The target is the archaeal mRNA interferase RelE/StbE.

Target sequence: MSYSLFISSECKKEIKKLTRKNVQLENILEKKIKDILENPTRFKPLRNELAGHYRVHIMTSFVLIFTVDLEERTVSLVHFSHHDDAYKR

Starting nanobody, numbered sequentially along the chain: QVQLVESGGGLVQAGGTLKLSCAASGSLSDNSNLAWYRQAPGKQRELVASIAGGFVINYADSVKGRFTISKDNAENTLYLRMNSLKPEDTAVYYCKANIRRGGRLYDYWGQGTQVTVSS

The two are predicted to dock like this:
């Protein structure tokens, strides 16, 4: 099928918090993850201190960070945060 | 080791409803990739519905709007609610779990449960 999906404990908490009262965000996030699972290789990895990580924007306001293991065919979600929080660190 | 046992199959008239259960003997994490497959006589086994990572749900086009996949974490059980059943849904239905253990992925399959939909 497509890639298997794994979500870190931290990312699960972040997703739950940010989507709890935002059904639109939850739906868009789910669709984006589905796209990632079908072909994660169309995304370019980040460089430098985040080498091996990938970043995509969700609804312009949110950022999803994930990794891809091509051999095991897995995608692992690492962080999901508001864009302003990702800028500020 | 995880063992999966399907139940809830049977004979039903077209238009009817069935709910399949897949009970797991080992712990299934919220991070398990779970699915229902089916195989009709003389056909290849095909994906019916899946839940990836407890979050992303997919359905085969032939069952969209009629079937619903869900998981009860407290009961460690995967479900498939099948509404508006058609004779074409007749098949053996299999539960699958794809689980990461020690950095490796393992597939576990149930023995299957027969669903027969009569005209």
């Amino acid at each position: 099928m497509s890639y298997s999906l794994f979500i870190s404990s931290e990312c699960k908490k972040e997703i739950k918090k940010l989507t709890r009262k935002n059904v639109q965000l939850e739906n868009i996030l789910e669709k984006k993850i589905k796209d990632i699972l079908e072909n994660p290789t169309r995304f370019k990895p980040l460089r430098n201190e985040l080498a091996g990580h990938y970043r995509v924007h969700i609804m312009t306001s949110f950022v999803l960070i994930f990794t891809v293991d091509l051999e095991e065919r897995t995608v692992s979600l690492v962080h999901f945060s508001h864009h302003d929080d990702a800028y500020k660190r | 080791q995880v063992q999966l046992v399907e139940s809830g199959g049977g004979l039903v008239q077209a238009g009817g409803t069935l709910k399949l259960s897949c009970a797991a003997s080992g712990s299934l994490s919220d991070n398990s990739n779970l699915a229902w497959y089916r195989q009709a006589p003389g056909k290849q086994r095909e994906l019916v519905a899946s839940i990836a990572g407890g979050f992303v749900i997919n359905y085969a086009d032939s069952v969209k709007g009629r079937f619903t996949i869900s998981k009860d974490n407290a009961e460690n059980t995967l479900y498939l609610r099948m509404n508006s059943l058609k004779p074409e849904d007749t098949a053996v239905y299999y539960c699958k779990a794809n689980i990461r253990r020690g950095g490796r992925l393992y597939d576990y399959w149930g023995q299957g449960t027969q669903v027969t939909v009569s005209s």

All structures and binding outcomes here come from computational prediction, not measurement.

The first design combines N31M, F55L and R104F, and ranks far worse than the starting nanobody, which serves as the reference until a design outranks it. In CDR2, Phe55 rests against the target's helical residues Ile15, Glu26, Leu29, Glu30 and Ile33, whereas the smaller leucine meets only Ile7. In CDR1, Met31 loses the asparagine's packing and its hydrogen bond to the target's Ile7 backbone, while Phe104 in CDR3 finds no lasting partner.

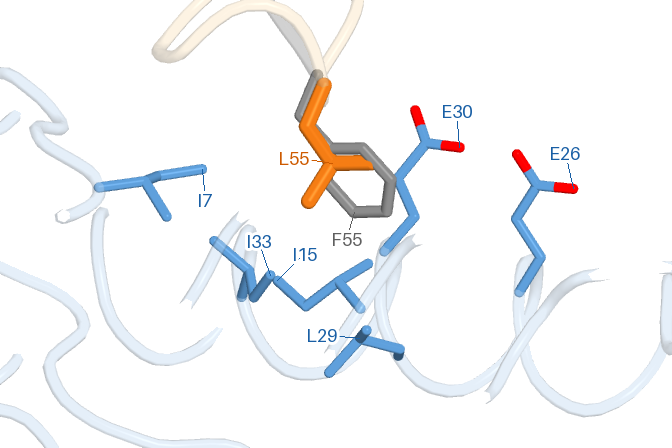
F55L is shown with the old side chain gray, the new one orange, and target Ile7, Ile15, Glu26, Leu29, Glu30 and Ile33 blue. Here and below, any dashes link polar atoms that lie close in one sampled model; some don't hold up in repeat predictions, and the text doesn't count them.

G53R alone makes binding far less likely, by the model. Gly53 in CDR2 only grazes target Leu5 and Ile7, and the arginine variant cannot be placed reliably. A long, charged side chain probably fits poorly against this hydrophobic stretch of strand.

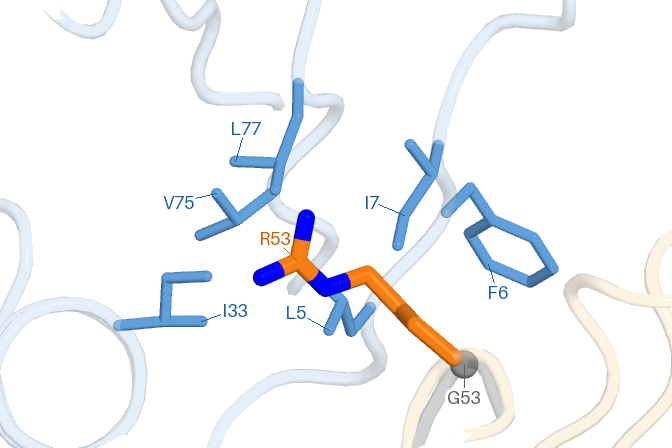
G53R is laid onto the reference pose near target Leu5, Phe6 and Ile7.

With D30W and V56M, the nanobody is predicted to bind more weakly. Trp30 in CDR1 spreads over target Ile7, Ser8, Ser9 and Lys12, and Met56 in CDR2 adds target Leu5 to the valine's helix contacts. However, binder residues Asn31, Asn33 and Phe55 each lose some packing, suggesting that the added bulk displaces its neighbors.

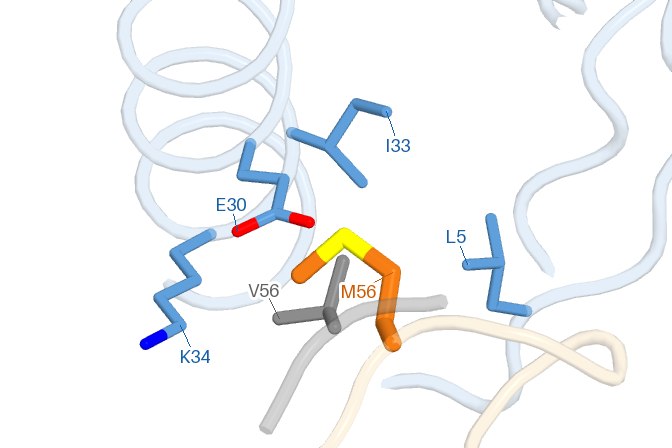
V56M appears with target Leu5, Glu30, Ile33 and Lys34.

The design carrying G53M, F55V and R100L ranks far worse. It removes the Phe55 ring and CDR3's Arg100, which lies against target Phe6 and hydrogen-bonds to Thr74. No dependable complex emerges, so the loss cannot be traced to one substitution.

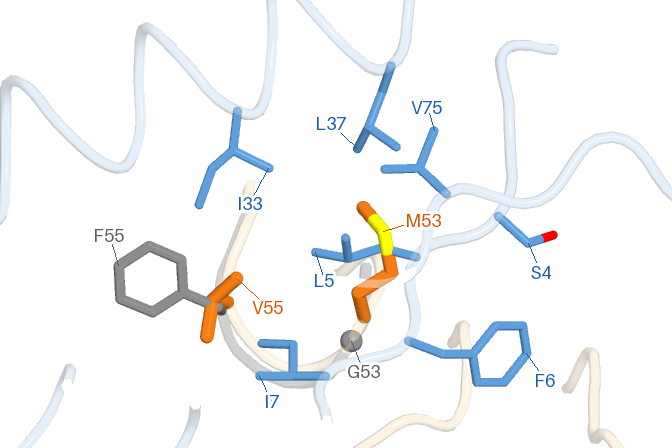
F55V and G53M are overlaid on the reference pose near target Leu5, Ile7 and Ile33.

Together, G53S, I57K and L105V are predicted to tighten binding. Ser53 settles against target Leu5 and Ile7 and hydrogen-bonds to the Leu5 backbone, a plausible role for a small hydroxyl group beside a strand. Lys57 keeps the isoleucine's backbone bonds to target Glu30 and Lys34. In CDR3, Val105 stays on target Phe6 but trades packing on Glu72 and Thr74 for a backbone bond to Glu72. The separate contributions are unknown, and all three substitutions pass into the new reference.

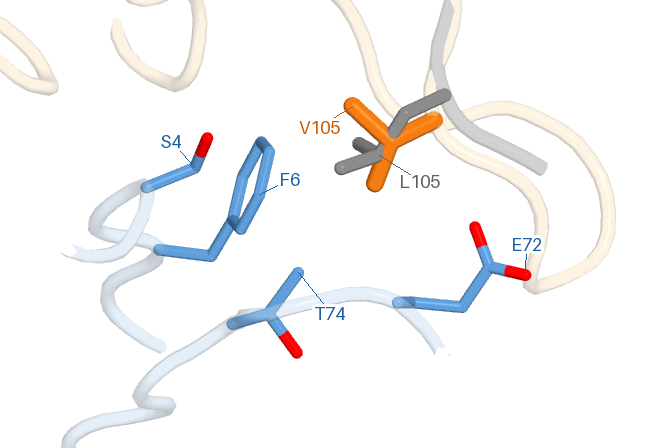
L105V is shown beside target Ser4, Phe6, Glu72 and Thr74.

S53R ranks far worse than this reference. The hydroxyl that bonds to target Leu5 is gone, and the model finds no convincing arrangement, again suggesting that arginine does not fit here.

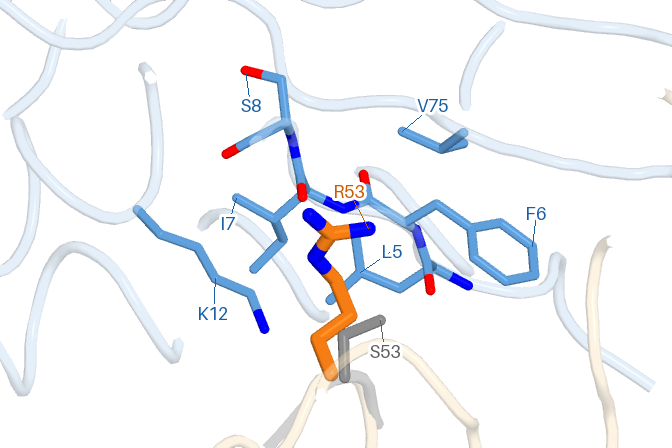
S53R is placed on the reference pose near target Leu5, Phe6, Ile7 and Lys12.

Much weaker binding is predicted for R100T. In the reference, Arg100 lies on target Phe6 and hydrogen-bonds to Ser76. Threonine, apparently too short to reach, makes neither contact, and the binder's Val105 also loses its hold on that ring.

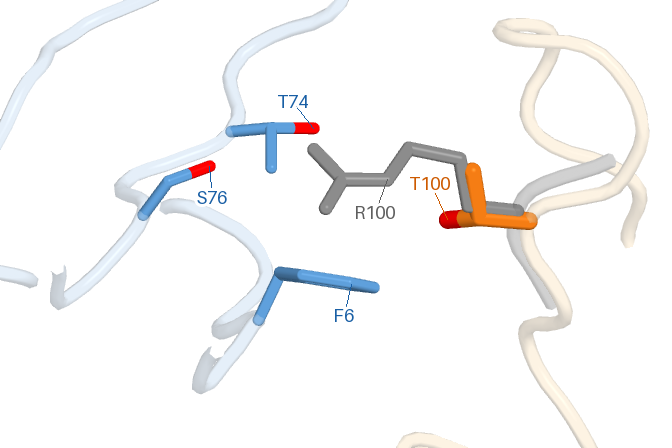
R100T appears with target Phe6, Thr74 and Ser76.

Combining D30E, S53Y and K57V gives a design that ranks worse. Glu30 forms a salt bridge with target Lys12, and Val57 preserves the backbone bonds. Tyr53 covers more of the target and bonds to the Ile7 backbone instead of Leu5. Meanwhile, the binder's Asn31 loses target Phe6 and Ile7, and Phe55 loses target Ile15, so the tyrosine may gain its contacts at their expense.

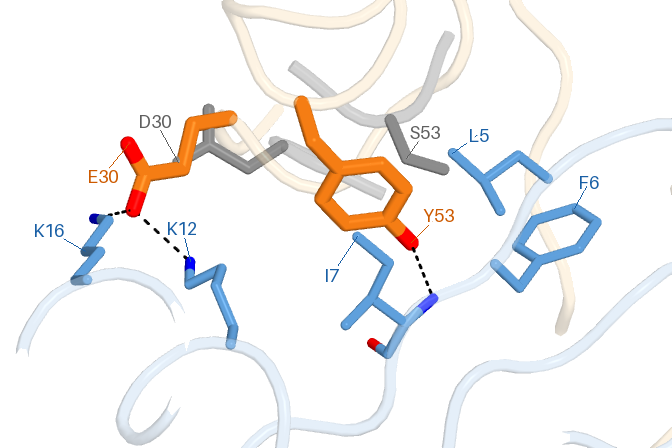
S53Y and D30E are shown with target Leu5, Phe6, Ile7, Lys12 and Lys16.

R104K leaves predicted binding about the same and is not kept. Arg104 forms a salt bridge with target Glu72, which lysine only brushes, so that charge pair seems to contribute little.

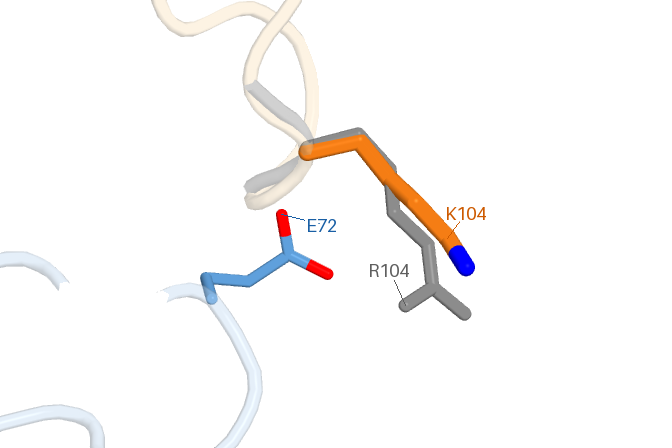
R104K is drawn beside target Glu72.

The CDR2 pair A52L and N58D ranks about level with the reference, which stays in place. Leu52 contacts target Leu5, as alanine does. Asp58 turns a glancing contact with target Lys34 into packing and a salt bridge, yet the design gains nothing overall.

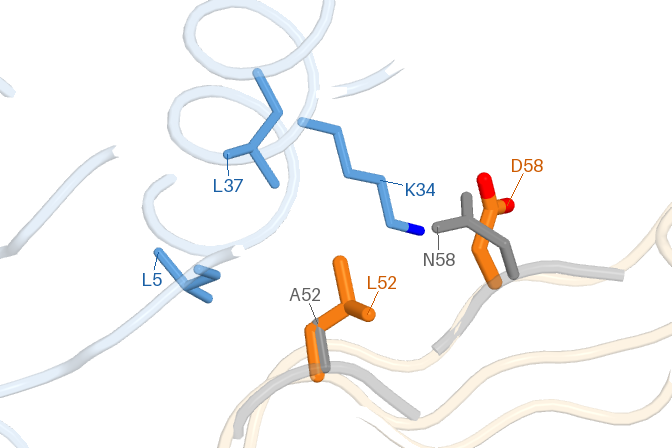
A52L and N58D appear with target Leu5, Lys34 and Leu37.

A design with N33G, N98T and G103E is far less likely to bind, by the model. Gly33 in CDR1 gives up a hydrogen bond to the target's Leu5 backbone, and the binder's Ser53 loses its own bond there. In CDR3, Thr98 exchanges a bond to target Ser4 for packing on Phe6, while Glu103 remains peripheral. Losing the grip on the strand backbone is a plausible cause.

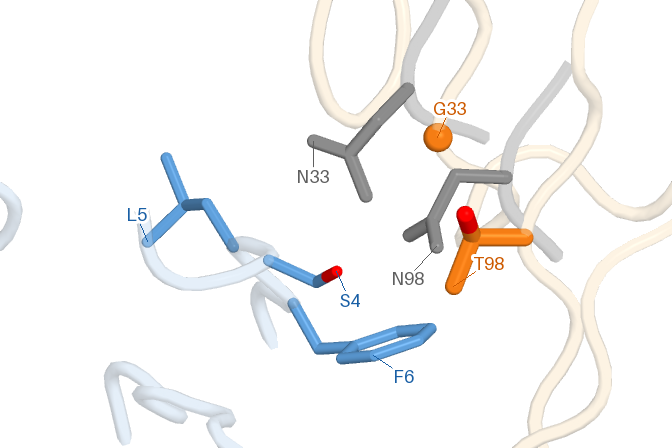
N98T and N33G are shown with target Ser4, Leu5 and Phe6.

On its own, F55R is predicted to weaken binding. Arginine forms salt bridges with target Glu26 and Glu30 but abandons Ile15, Leu29 and Ile33, and the binder's Lys57 loses its backbone bond to target Glu30. Charge pairing seems a poor exchange for covering this hydrophobic patch.

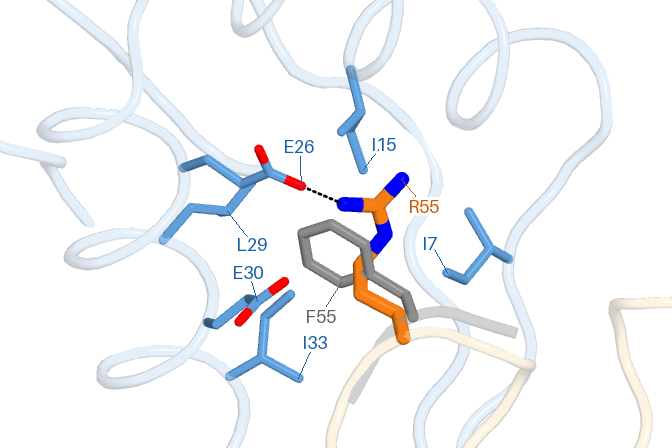
F55R appears among target Ile15, Glu26, Leu29, Glu30 and Ile33.

A52L by itself ranks better and becomes the reference. Target Leu5 remains the partner, so the contacts do not explain the gain, though leucine may bury it more fully. Comparison with the earlier pair suggests that N58D cancels this benefit despite its salt bridge.

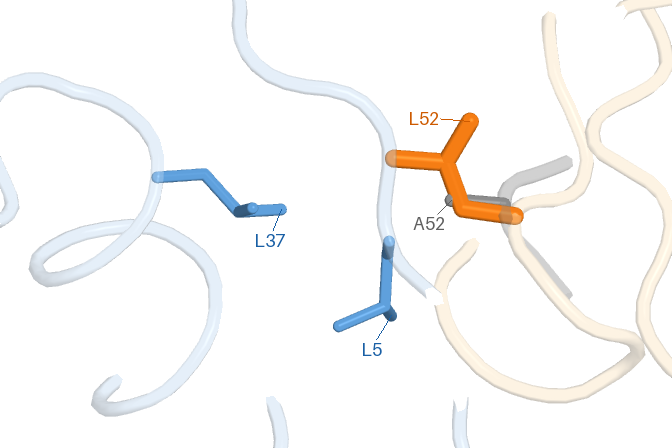
A52L is drawn beside target Leu5 and Leu37.

With D30Y and N33D, predicted binding is much weaker. Tyr30 lies against target Ser9 and Lys12 and bonds to the Ser9 backbone, but forfeits the aspartate's salt bridge and backbone bond to Lys12. Asp33 keeps the bond to target Leu5, although a charge may be costly there. Farther off, the binder's Arg100 loses target Ser76, and Val105 loses target Phe6 and Glu72.

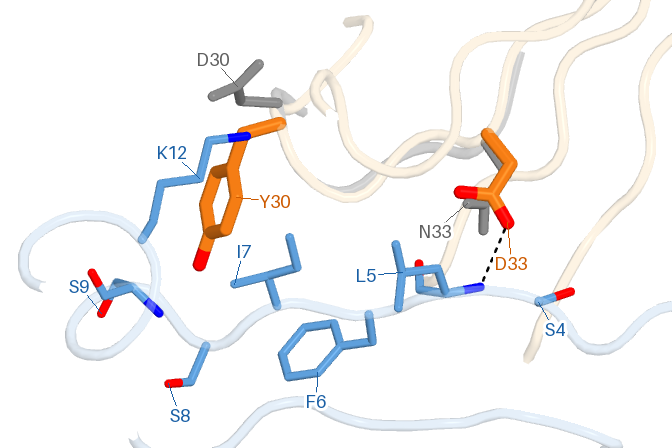
D30Y and N33D are shown with target Ser4 through Ser9 and Lys12.

N33L, F55M and R100H together rank far worse. The complex is too uncertain for new contacts to be read. Chemically, leucine cannot make Asn33's side-chain hydrogen bond, methionine lacks Phe55's flat ring, and histidine has less reach than Arg100.

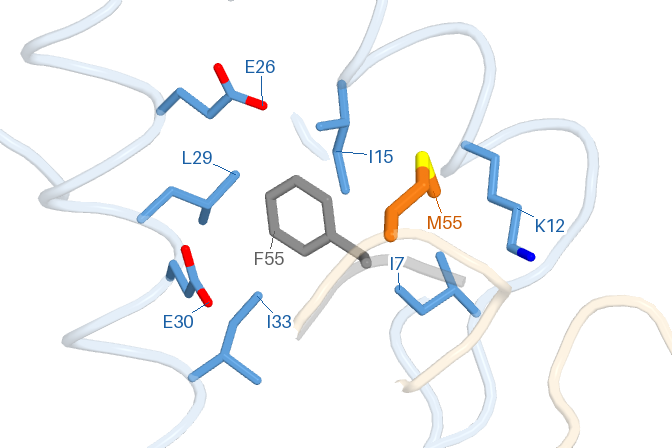
F55M is laid onto the reference pose near target Ile15, Glu26, Leu29, Glu30 and Ile33.

The model rates a design with N31M, F55N and R100F as far less likely to bind, and settles on no clear placement. Likely factors are a polar residue facing the hydrophobic helix patch and the removal of groups that hydrogen-bond to target Ile7 and Ser76.

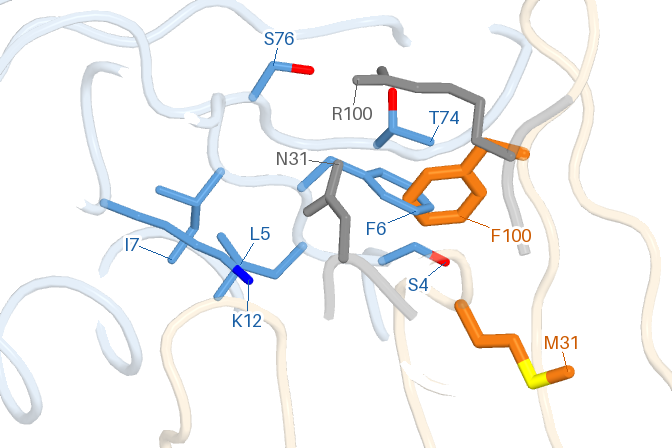
R100F and N31M are overlaid on the reference pose near target Phe6, Ile7 and Ser76.

Introducing G54D and N98G yields tighter predicted binding, and both join the reference. Asp54 in CDR2 only skims target Lys12, as glycine does, and Gly98 drops the hydrogen bond to target Ser4. The binder's Asn33 now rests on target Ser4 and its Arg104 on target Glu72, while its Asp30 loses the salt bridge to target Lys12. These mixed shifts do not clearly explain the gain.

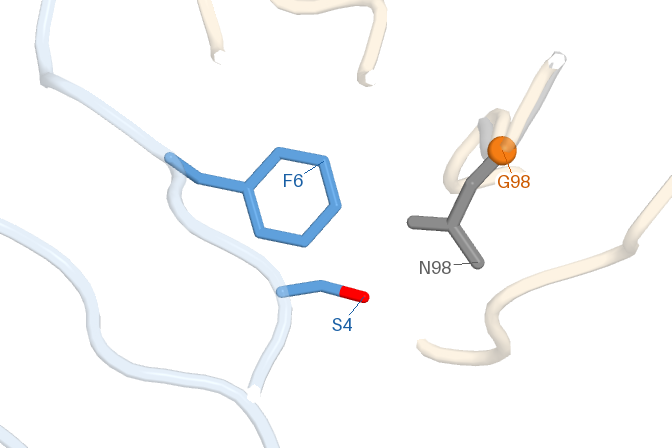
N98G appears with target Ser4 and Phe6.

F55R paired with G103A ranks far worse, with no trustworthy complex to inspect. Arginine again replaces the ring that covers the target's helices, but alanine in CDR3, near target Glu72, may share responsibility by restricting the loop.

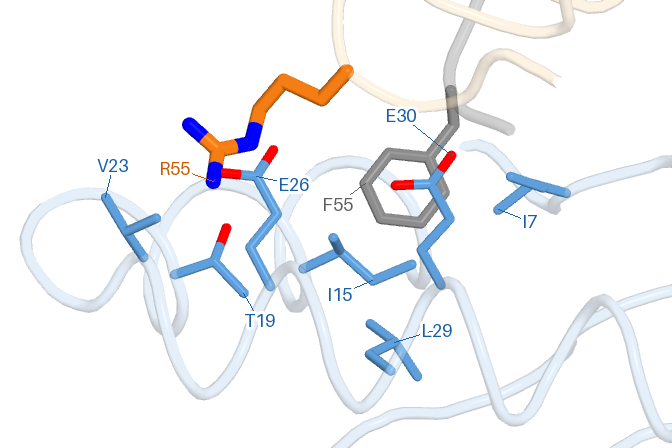
F55R is placed on the reference pose near target Ile15, Glu26, Leu29 and Glu30.

The best design carries A52L, G53S, G54D, I57K, N98G and L105V. It ranks far better than the starting nanobody, and its interface is predicted with confidence.

Final sequence: QVQLVESGGGLVQAGGTLKLSCAASGSLSDNSNLAWYRQAPGKQRELVASILSDFVKNYADSVKGRFTISKDNAENTLYLRMNSLKPEDTAVYYCKAGIRRGGRVYDYWGQGTQVTVSS

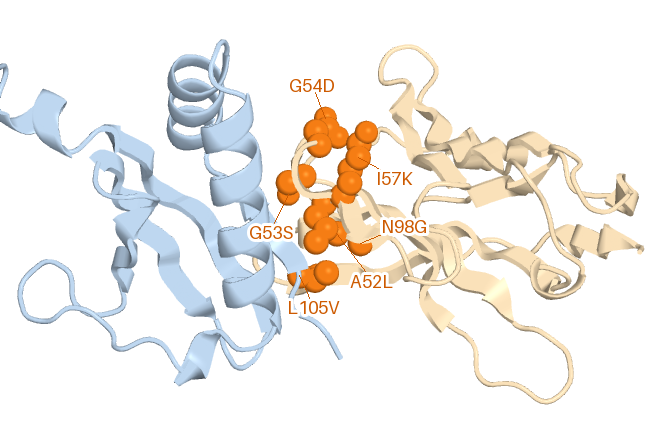
The final complex shows the target in pale blue and the binder in pale orange, with side chains that differ from the start as orange spheres.

The predictions favor a binder that covers this target's hydrophobic surface while hydrogen-bonding to its strand backbone. Against the helices, that means an aromatic Phe55, a compact Val56 and backbone bonds from position 57, where several side chains preserve them. Along the strand, it means leucine at 52 and the small, neutral, polar Asn31, Asn33 and Ser53, which bond to target Leu5 and Ile7. The binder's Asp30 meets target Lys12, while its long Arg100 and nonpolar Val105 cover target Phe6.

The predictions disfavor arginine at binder positions 53 and 55 and a short side chain at 100. Less certainly, since the evidence comes from combined substitutions, they also disfavor large aromatics at 30, other bulky residues at 53, and replacing Asn31 or Asn33. Extra salt bridges or broader packing offer little predicted benefit when they displace these core contacts.